Designing a minibinder for an Anolis EF-hand protein

A phenylalanine lies at the heart of this site, among hydrophobic side chains on the helices of an EF-hand domain-containing protein from Anolis. Lysines and glutamates border the patch. The starting design is a helical minibinder of 71 residues. All structures and outcomes here come from computational prediction, and real binding may differ.

Target sequence: MTKTKMETVADNIIDMFHNYSGQSKDSEKDTLDPVEFKKMIEVELPHFVKQVRDPKALENFFAKVDGNKNKHINFEEFMKLFGEFVVLSHEKFHHQEGGPHDHPHHH

Starting binder sequence: SPDEELEIKLRIVRREMAGEDSELVRELQRIIRNAPPEDNLLIFLLIMMAYSSGDKSPEEIVEMAREFANQ

This is the structural model for those sequences.
């Protein structure tokens, strides 16, 4: 039976996480270590990376996302982050209308 | 524009935390607004992750956001 669009989207999210998780010999199974997390952000969210000027801030961010403090981000923690990013992106979609509007008729 | 993206983040915080003490919500918005532009995205994501998880009170979320912003 062919998967629906929604089932395919779910598979794609899972596949994206797996493309980066468990790549190093120190990384067990379905988790992202700090190196894998950074790689995923750089490849998949390049606009986000351009906004983050301080590599220390990204390290501190990883530590806050890692809820169980084991220096790995599991799929559930990743999904919490991804969900909030998607909510932000959806709001931007509705409010990003293009080029600059002429506001300054209050000269 | 940076200003429009900031206002989007602030709007989401107010909307999602509408049931909370308005002074706490305004403090979170001030923390986001006052952060360098490169940090306000990270602070926003941490606030919303902490709130949606239910693991922290709004007061604890303010403390977390202040701590992150001051690093």
């Amino acid at each position: 039976m062919t998967k629906t669009k929604m089932e395919t989207v779910a598979d794609n999210i899972i596949d994206m996480f797996h493309n980066y998780s468990g790549q190093s010999k120190d990384s067990e199974k379905d988790t992202l270590d700090p190196v894998e997390f950074k790689k995923m952000i750089e490849v998949e969210l390049p606009h986000f990376v351009k906004q983050v000027r301080d590599p220390k801030a990204l390290e501190n961010f990883f530590a806050k996302v890692d809820g169980n403090k084991n220096k790995h981000i599991n799929f559930e923690e990743f999904m919490k982050l991804f969900g909030e990013f998607v909510v932000l992106s959806h709001e931007k979609f509705h409010h990003q209308e293009g080029g600059p509007h002429d506001h300054p008729h209050h000269h | 524009s940076p200003d429009e993206e900031l206002e989007i983040k602030l709007r989401i915080v107010r909307r999602e935390m509408a049931g909370e003490d308005s002074e706490l919500v305004r403090e979170l918005q001030r923390i986001i607004r006052n952060a360098p532009p490169e940090d306000n995205l990270l602070i926003f994501l941490l606030i919303m992750m902490a709130y949606s998880s239910g693991d922290k009170s709004p007061e604890e979320i303010v403390e977390m956001a202040r701590e992150f912003a001051n690093q």

That phenylalanine is the target's Phe61. At the start, Leu42, Leu45 and Leu46 of the binder's third helix rest on it, as does Phe68 of the fourth. The binder's first helix runs past the target's Leu88, Glu91, Lys92 and His95. Each round makes substitutions in the binder and compares the variant with the incumbent, the best design so far.

What happens with E67Y, in the binder's fourth helix?

Result: The variant ranks far worse. Glu67 forms a salt bridge with the target's Lys64, and with tyrosine there the binder has no reliably predicted placement. Losing the negative charge, adding a bulky ring, or both may be responsible.

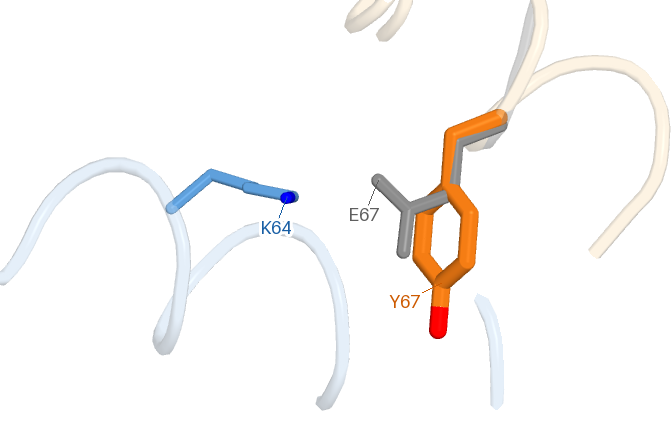
E67Y overlaid on the incumbent's pose near Lys64, with the old side chain gray, the new one orange and target residues blue. In every panel, a dashed line is a polar contact in that particular model; some don't hold up in repeat predictions, and the text doesn't count them.

How does I8R+R11L, in the first helix, fare?

Result: Predicted affinity is much lower. Ile8 lies against the target's Glu91, Lys92 and His95, while Arg11 pairs with Glu91 and hydrogen-bonds to His95. The variant has no dependable pose, which suggests that the hydrophobic and charged side chains cannot simply trade places.

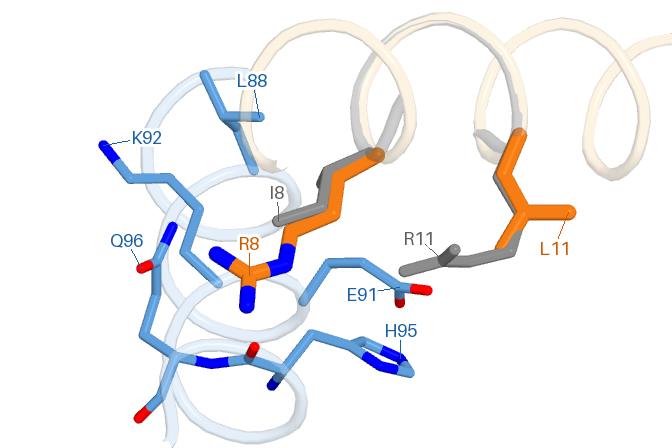
I8R+R11L overlaid on the incumbent's pose near the target's Glu91, Lys92 and His95.

What does K9L+F44R+M48G+M49T do across the first and third helices?

Result: It ranks worse, and its placement is uncertain. In the incumbent, Lys9 and Phe44 cover the target's Leu88, Met48 meets Glu84, and Met49 reaches Val65, Lys80 and Leu81. A charge beside Leu88 or a flexible glycine within a helix could be costly, but no single substitution can be blamed.

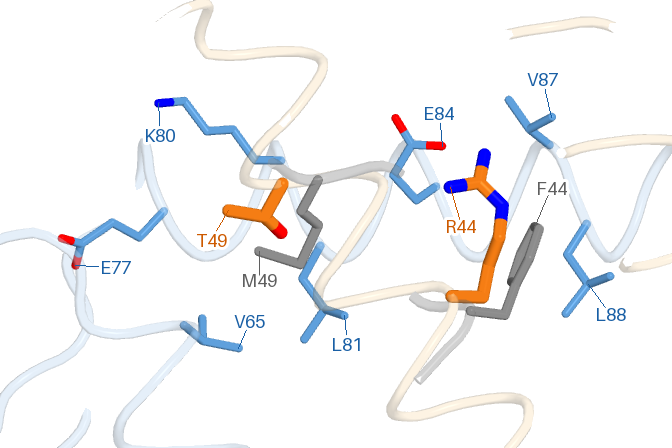
M49T and F44R overlaid on the incumbent's pose near the target's Lys80, Leu81, Glu84 and Leu88.

Next comes K9R+L42V+F68I. How does it compare?

Result: Computed binding goes down sharply, leaving no trustworthy pose. Lys9 touches the target's Leu88, Leu42 nestles among Phe48, Val52, Ala57 and Phe61, and Phe68 rests on Asn60 and Phe61. Valine and isoleucine are still hydrophobic, but these smaller, beta-branched replacements may fill the space poorly.

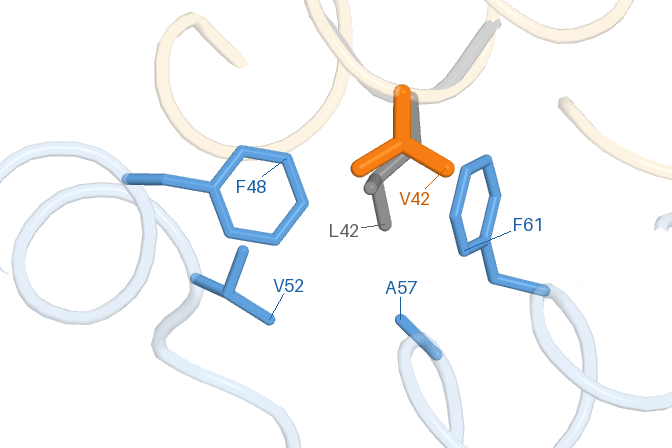
L42V overlaid on the incumbent's pose among the target's Phe48, Val52, Ala57 and Phe61.

What follows from E16K+M49T+E67D, spread over three helices?

Result: This variant ranks better and becomes the incumbent. Glu16 has no steady partner, whereas Lys16 forms a salt bridge with the target's Glu84. Thr49 keeps methionine's contact with Lys80 but gives up Val65 and Leu81, and the shorter Asp67 only grazes Lys64. The new charge pair is a plausible source of the gain, though it is not tested alone.

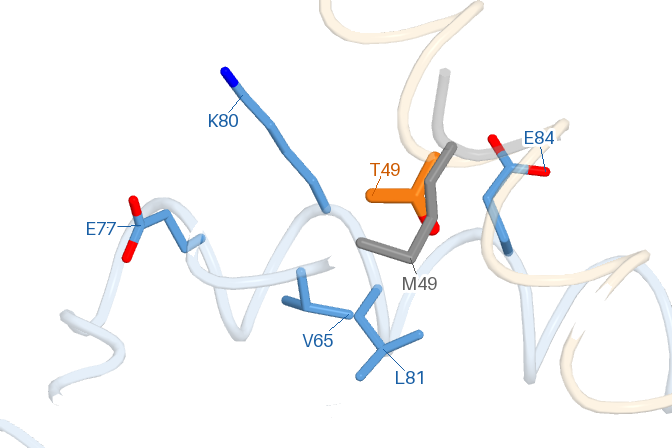
M49T beside the target's Val65, Lys80, Leu81 and Glu84.

What is the effect of M48R, in the third helix?

Result: It is predicted to be harmless, with no clear gain, and is not kept. Arg48 lies against the target's Glu84 as methionine does and adds a salt bridge, but the binder's Lys16 loses its own bridge to that glutamate. One pairing seems merely to replace another. The binder's Glu5 also picks up contact with the target's Lys92.

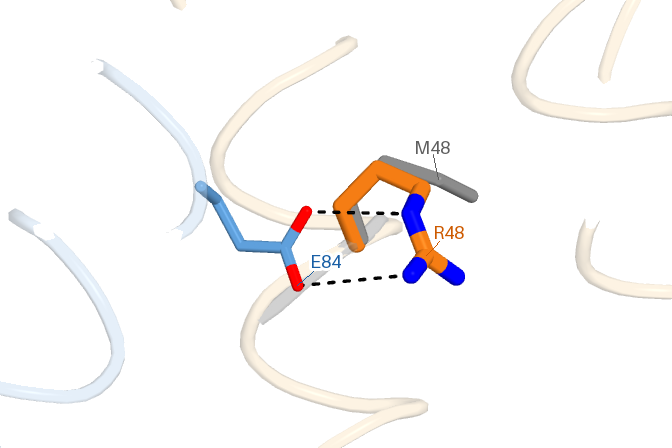
M48R beside the target's Glu84.

Where does R15Y+E38L+L42P+F68H, with changes in three helices, rank?

Result: It ranks far worse, with no reliable docking. The substitutions remove Arg15, which pairs with the target's Glu91, and both Leu42 and Phe68 from around Phe61. Glu38 only skims Gln51, Val52 and Arg53. Proline probably distorts the third helix, although the other changes could be damaging too.

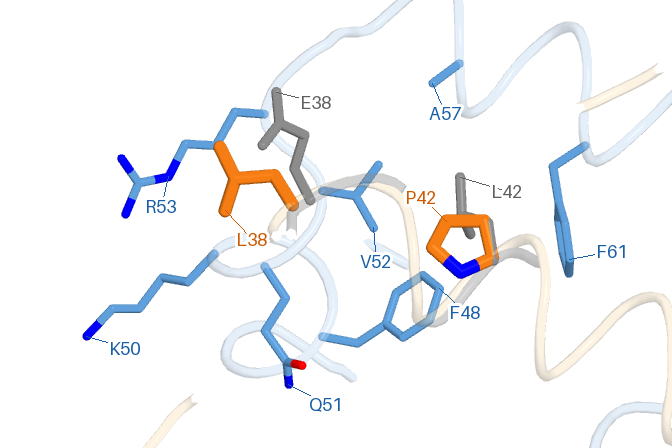
L42P and E38L overlaid on the incumbent's pose near the target's Phe48, Gln51, Val52 and Phe61.

What about M48A, back in the third helix?

Result: Predicted affinity is higher, and the substitution is carried forward. Alanine still touches the target's Glu84, so the contacts alone do not explain the gain. A small side chain that favors helices may fit here with less crowding than methionine or arginine.

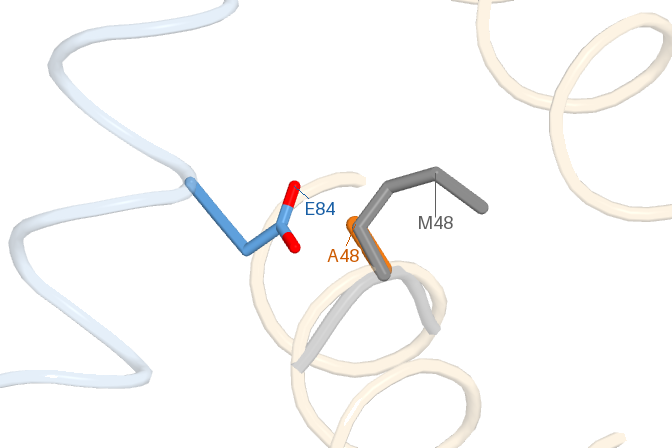
M48A beside the target's Glu84.

How does the design respond to L46D, in the same helix?

Result: The substitution is predicted to be very harmful. Leu46 sits against the target's Phe61 and Lys64, and the aspartate variant finds no convincing pose. Despite the nearby lysine, burying a charge against an aromatic ring probably costs too much.

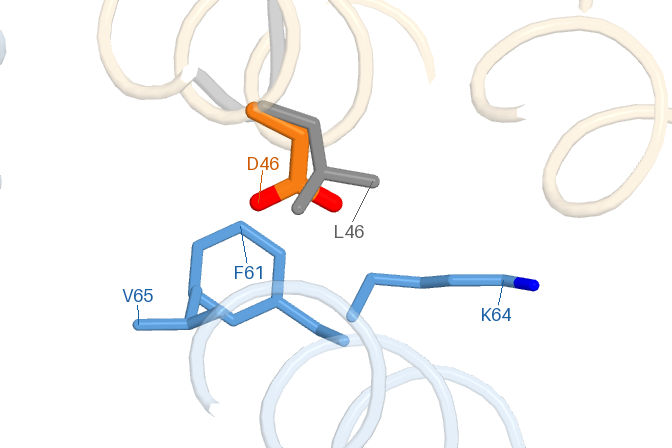
L46D overlaid on the incumbent's pose near the target's Phe61, Lys64 and Val65.

What does S53P do at the end of the third helix?

Result: Computed binding falls steeply, and the placement becomes unreliable. Ser53 only brushes the target's Lys80, so lost contact is an unlikely explanation. Proline lacks a backbone hydrogen-bond donor and may disrupt the local fold.

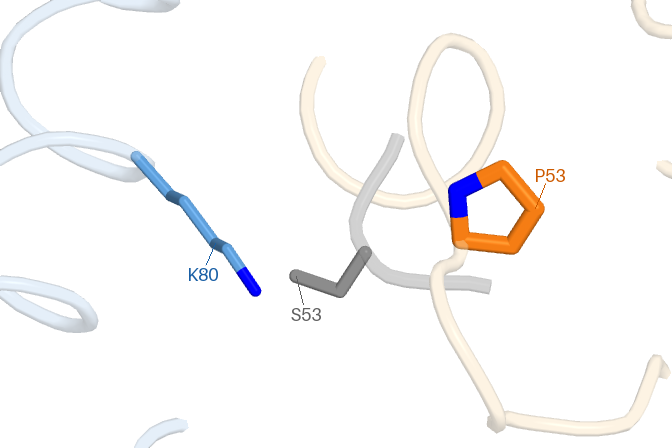
S53P overlaid on the incumbent's pose near the target's Lys80.

How does I12L+P36E+F44Y+S52R compare with the incumbent?

Result: It ranks better, and all four substitutions stay. Leu12 keeps isoleucine's contacts with the target's Leu88 and Glu91, Tyr44 stays on Leu88, and loop position 36 has no steady partner either way. Ser52 hydrogen-bonds to Glu84, whereas Arg52 forms a salt bridge with it and lies along Lys80. The binder's Glu4 also gains a hydrogen bond to His95. Arginine's reach and charge may account for the improvement, but the credit belongs to the set.

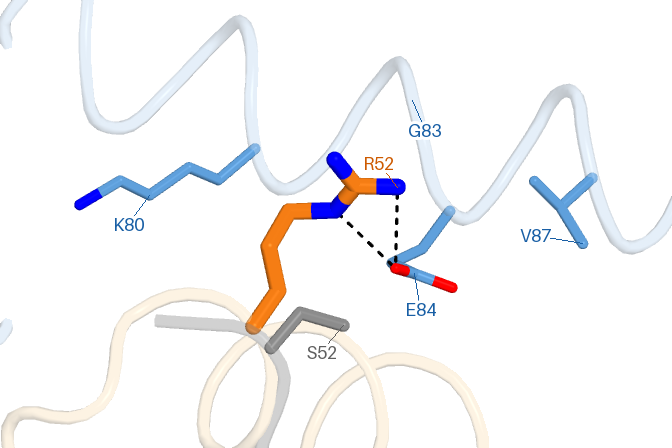
S52R near the target's Lys80, Gly83, Glu84 and Val87.

What comes of E38Q+D39L, at the start of the third helix?

Result: The pair is predicted to be helpful and is adopted. Before and after, position 38 makes only glancing contact with the target's Gln51 and Val52, and position 39 with Ala57. The binder's Glu5 even loses its salt bridge to Lys92. These contacts offer no explanation, though shedding charge beside a hydrophobic patch may help.

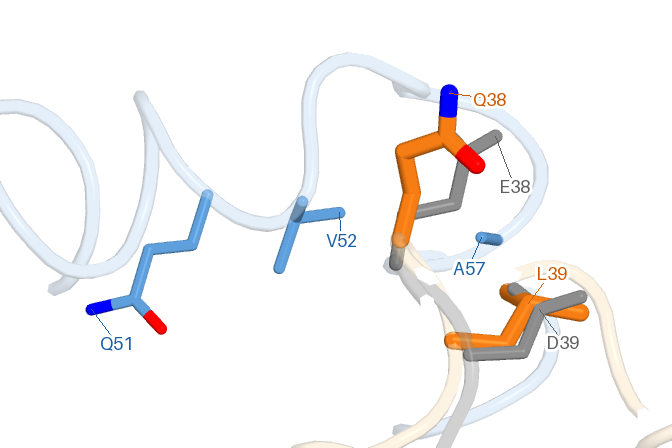
E38Q+D39L near the target's Gln51, Val52 and Ala57.

What is the outcome of R30E+N40R, in the second and third helices?

Result: The ranking is about the same, and the incumbent stays. Neither position has steady contact with the target before or after, which may be why the changes in charge matter so little.

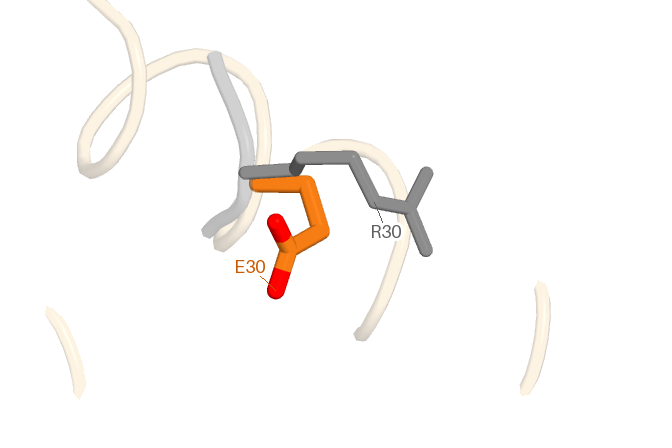
R30E, with no target residue close enough to be drawn.

How does M64E, in the binder's fourth helix, perform?

Result: Predicted affinity is far lower. The binder's Met64 rests against the target's Lys64, but glutamate makes no steady contact despite its complementary charge. The pose shifts, and the binder's Glu4, Lys9 and Thr49 lose touch with His95, Leu88 and Lys80, respectively. Methionine's hydrophobic bulk probably helps to seat the binder or hold its helices together.

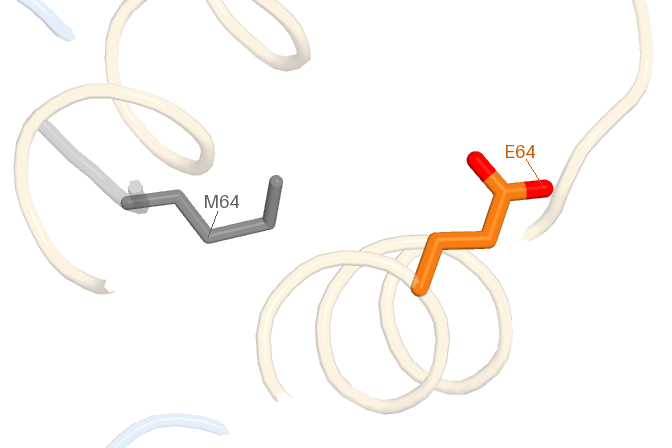
M64E with the old binder overlaid on the new pose, and no target residue close enough to be drawn.

What happens with K16R+Y44F+R52A, in the first and third helices?

Result: Computed binding goes down, so the variant is dropped. Arg16 preserves the salt bridge to the target's Glu84, and Phe44 still covers Leu88. Ala52, however, loses arginine's contact with Lys80 and its bridge to Glu84, which it now scarcely reaches. That loss is the likeliest cause, though it is not isolated.

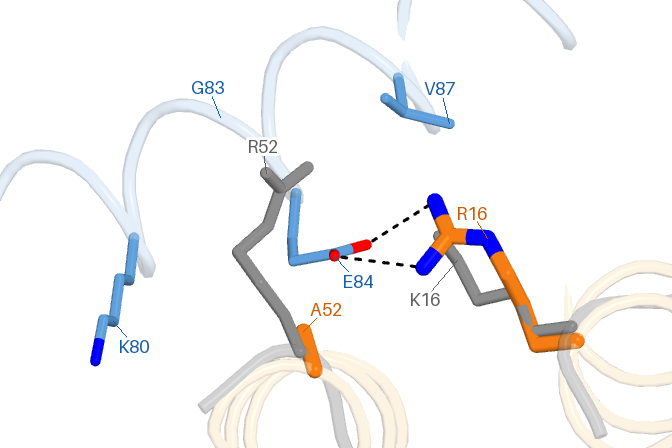
R52A and K16R near the target's Lys80, Gly83, Glu84 and Val87.

What does R15P do in the first helix?

Result: It ranks far worse and yields no credible pose. Arg15 forms a salt bridge with the target's Glu91. Proline removes that charge and probably bends the helix as well, and the two effects cannot be separated.

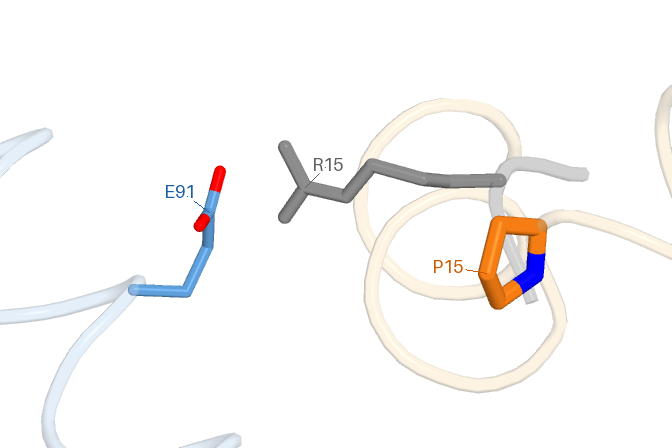
R15P overlaid on the incumbent's pose near the target's Glu91.

How does Q38D, in the third helix, fare?

Result: Predicted affinity is essentially unchanged, and Gln38 is retained. Asp38 brushes the target's Arg53 and Asp54 as well as Gln51 and Val52, and the binder's Glu5 regains its bridge to Lys92. Position 38 evidently tolerates an acid, so removing its charge may have mattered little in E38Q+D39L.

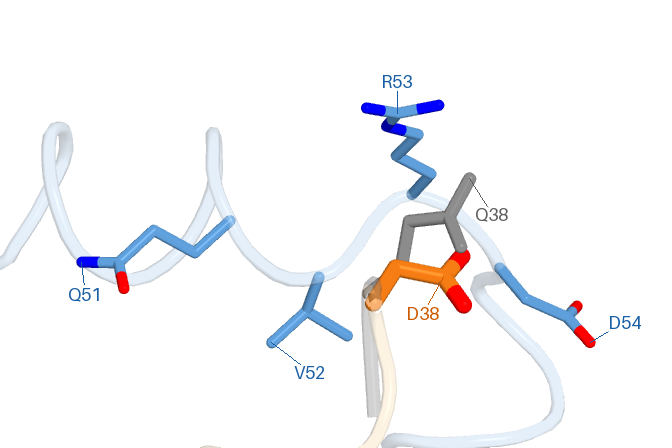
Q38D near the target's Gln51, Val52, Arg53 and Asp54.

The best design overall comes from round 12 and carries I12L+E16K+P36E+E38Q+D39L+F44Y+M48A+M49T+S52R+E67D. It ranks far better than the start, and its interface is predicted with confidence. In this complex, the binder's Asp67 does form a salt bridge with the target's Lys64, and Thr49 touches Leu81 as well as Lys80.

Final binder sequence: SPDEELEIKLRLVRRKMAGEDSELVRELQRIIRNAEPQLNLLIYLLIATAYRSGDKSPEEIVEMARDFANQ

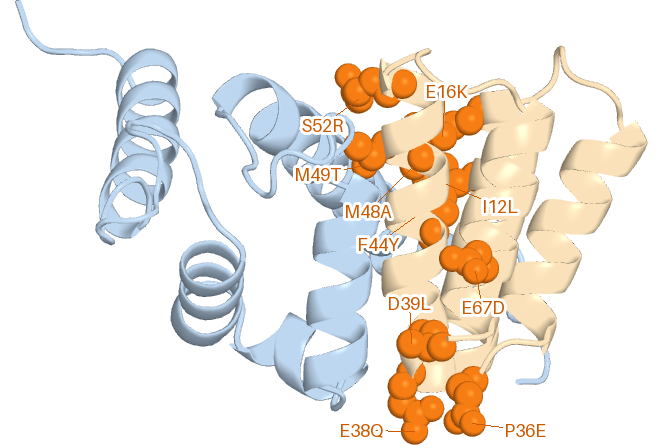
The whole final complex, with the target pale blue, the binder pale orange and side chains that differ from the start as orange spheres.

For this target, the predictions favor a hydrophobic center with complementary charges around it. Binder leucines at 41, 42, 45 and 46, together with Phe68, cover the patch around the target's Phe48 and Phe61, with the binder's Met64 alongside. Ile8 and Leu12 seat the first helix along the target's Leu88 to His95, and an aromatic ring at binder position 44 also covers Leu88.

At the rim, the favored designs offer Arg11 and Arg15 to the target's Glu91, Lys16 and Arg52 to its Glu84, and an acid at 67 to its Lys64. Alanine is preferred at binder position 48, where a further positive charge brings no gain, while positions 30, 38 and 40 appear tolerant. Many of these preferences rest on combined substitutions or on modelled contacts alone. The clearest things to avoid, according to the predictions, are acids at binder positions 46 and 64, tyrosine at 67, and proline in the helices that meet the target.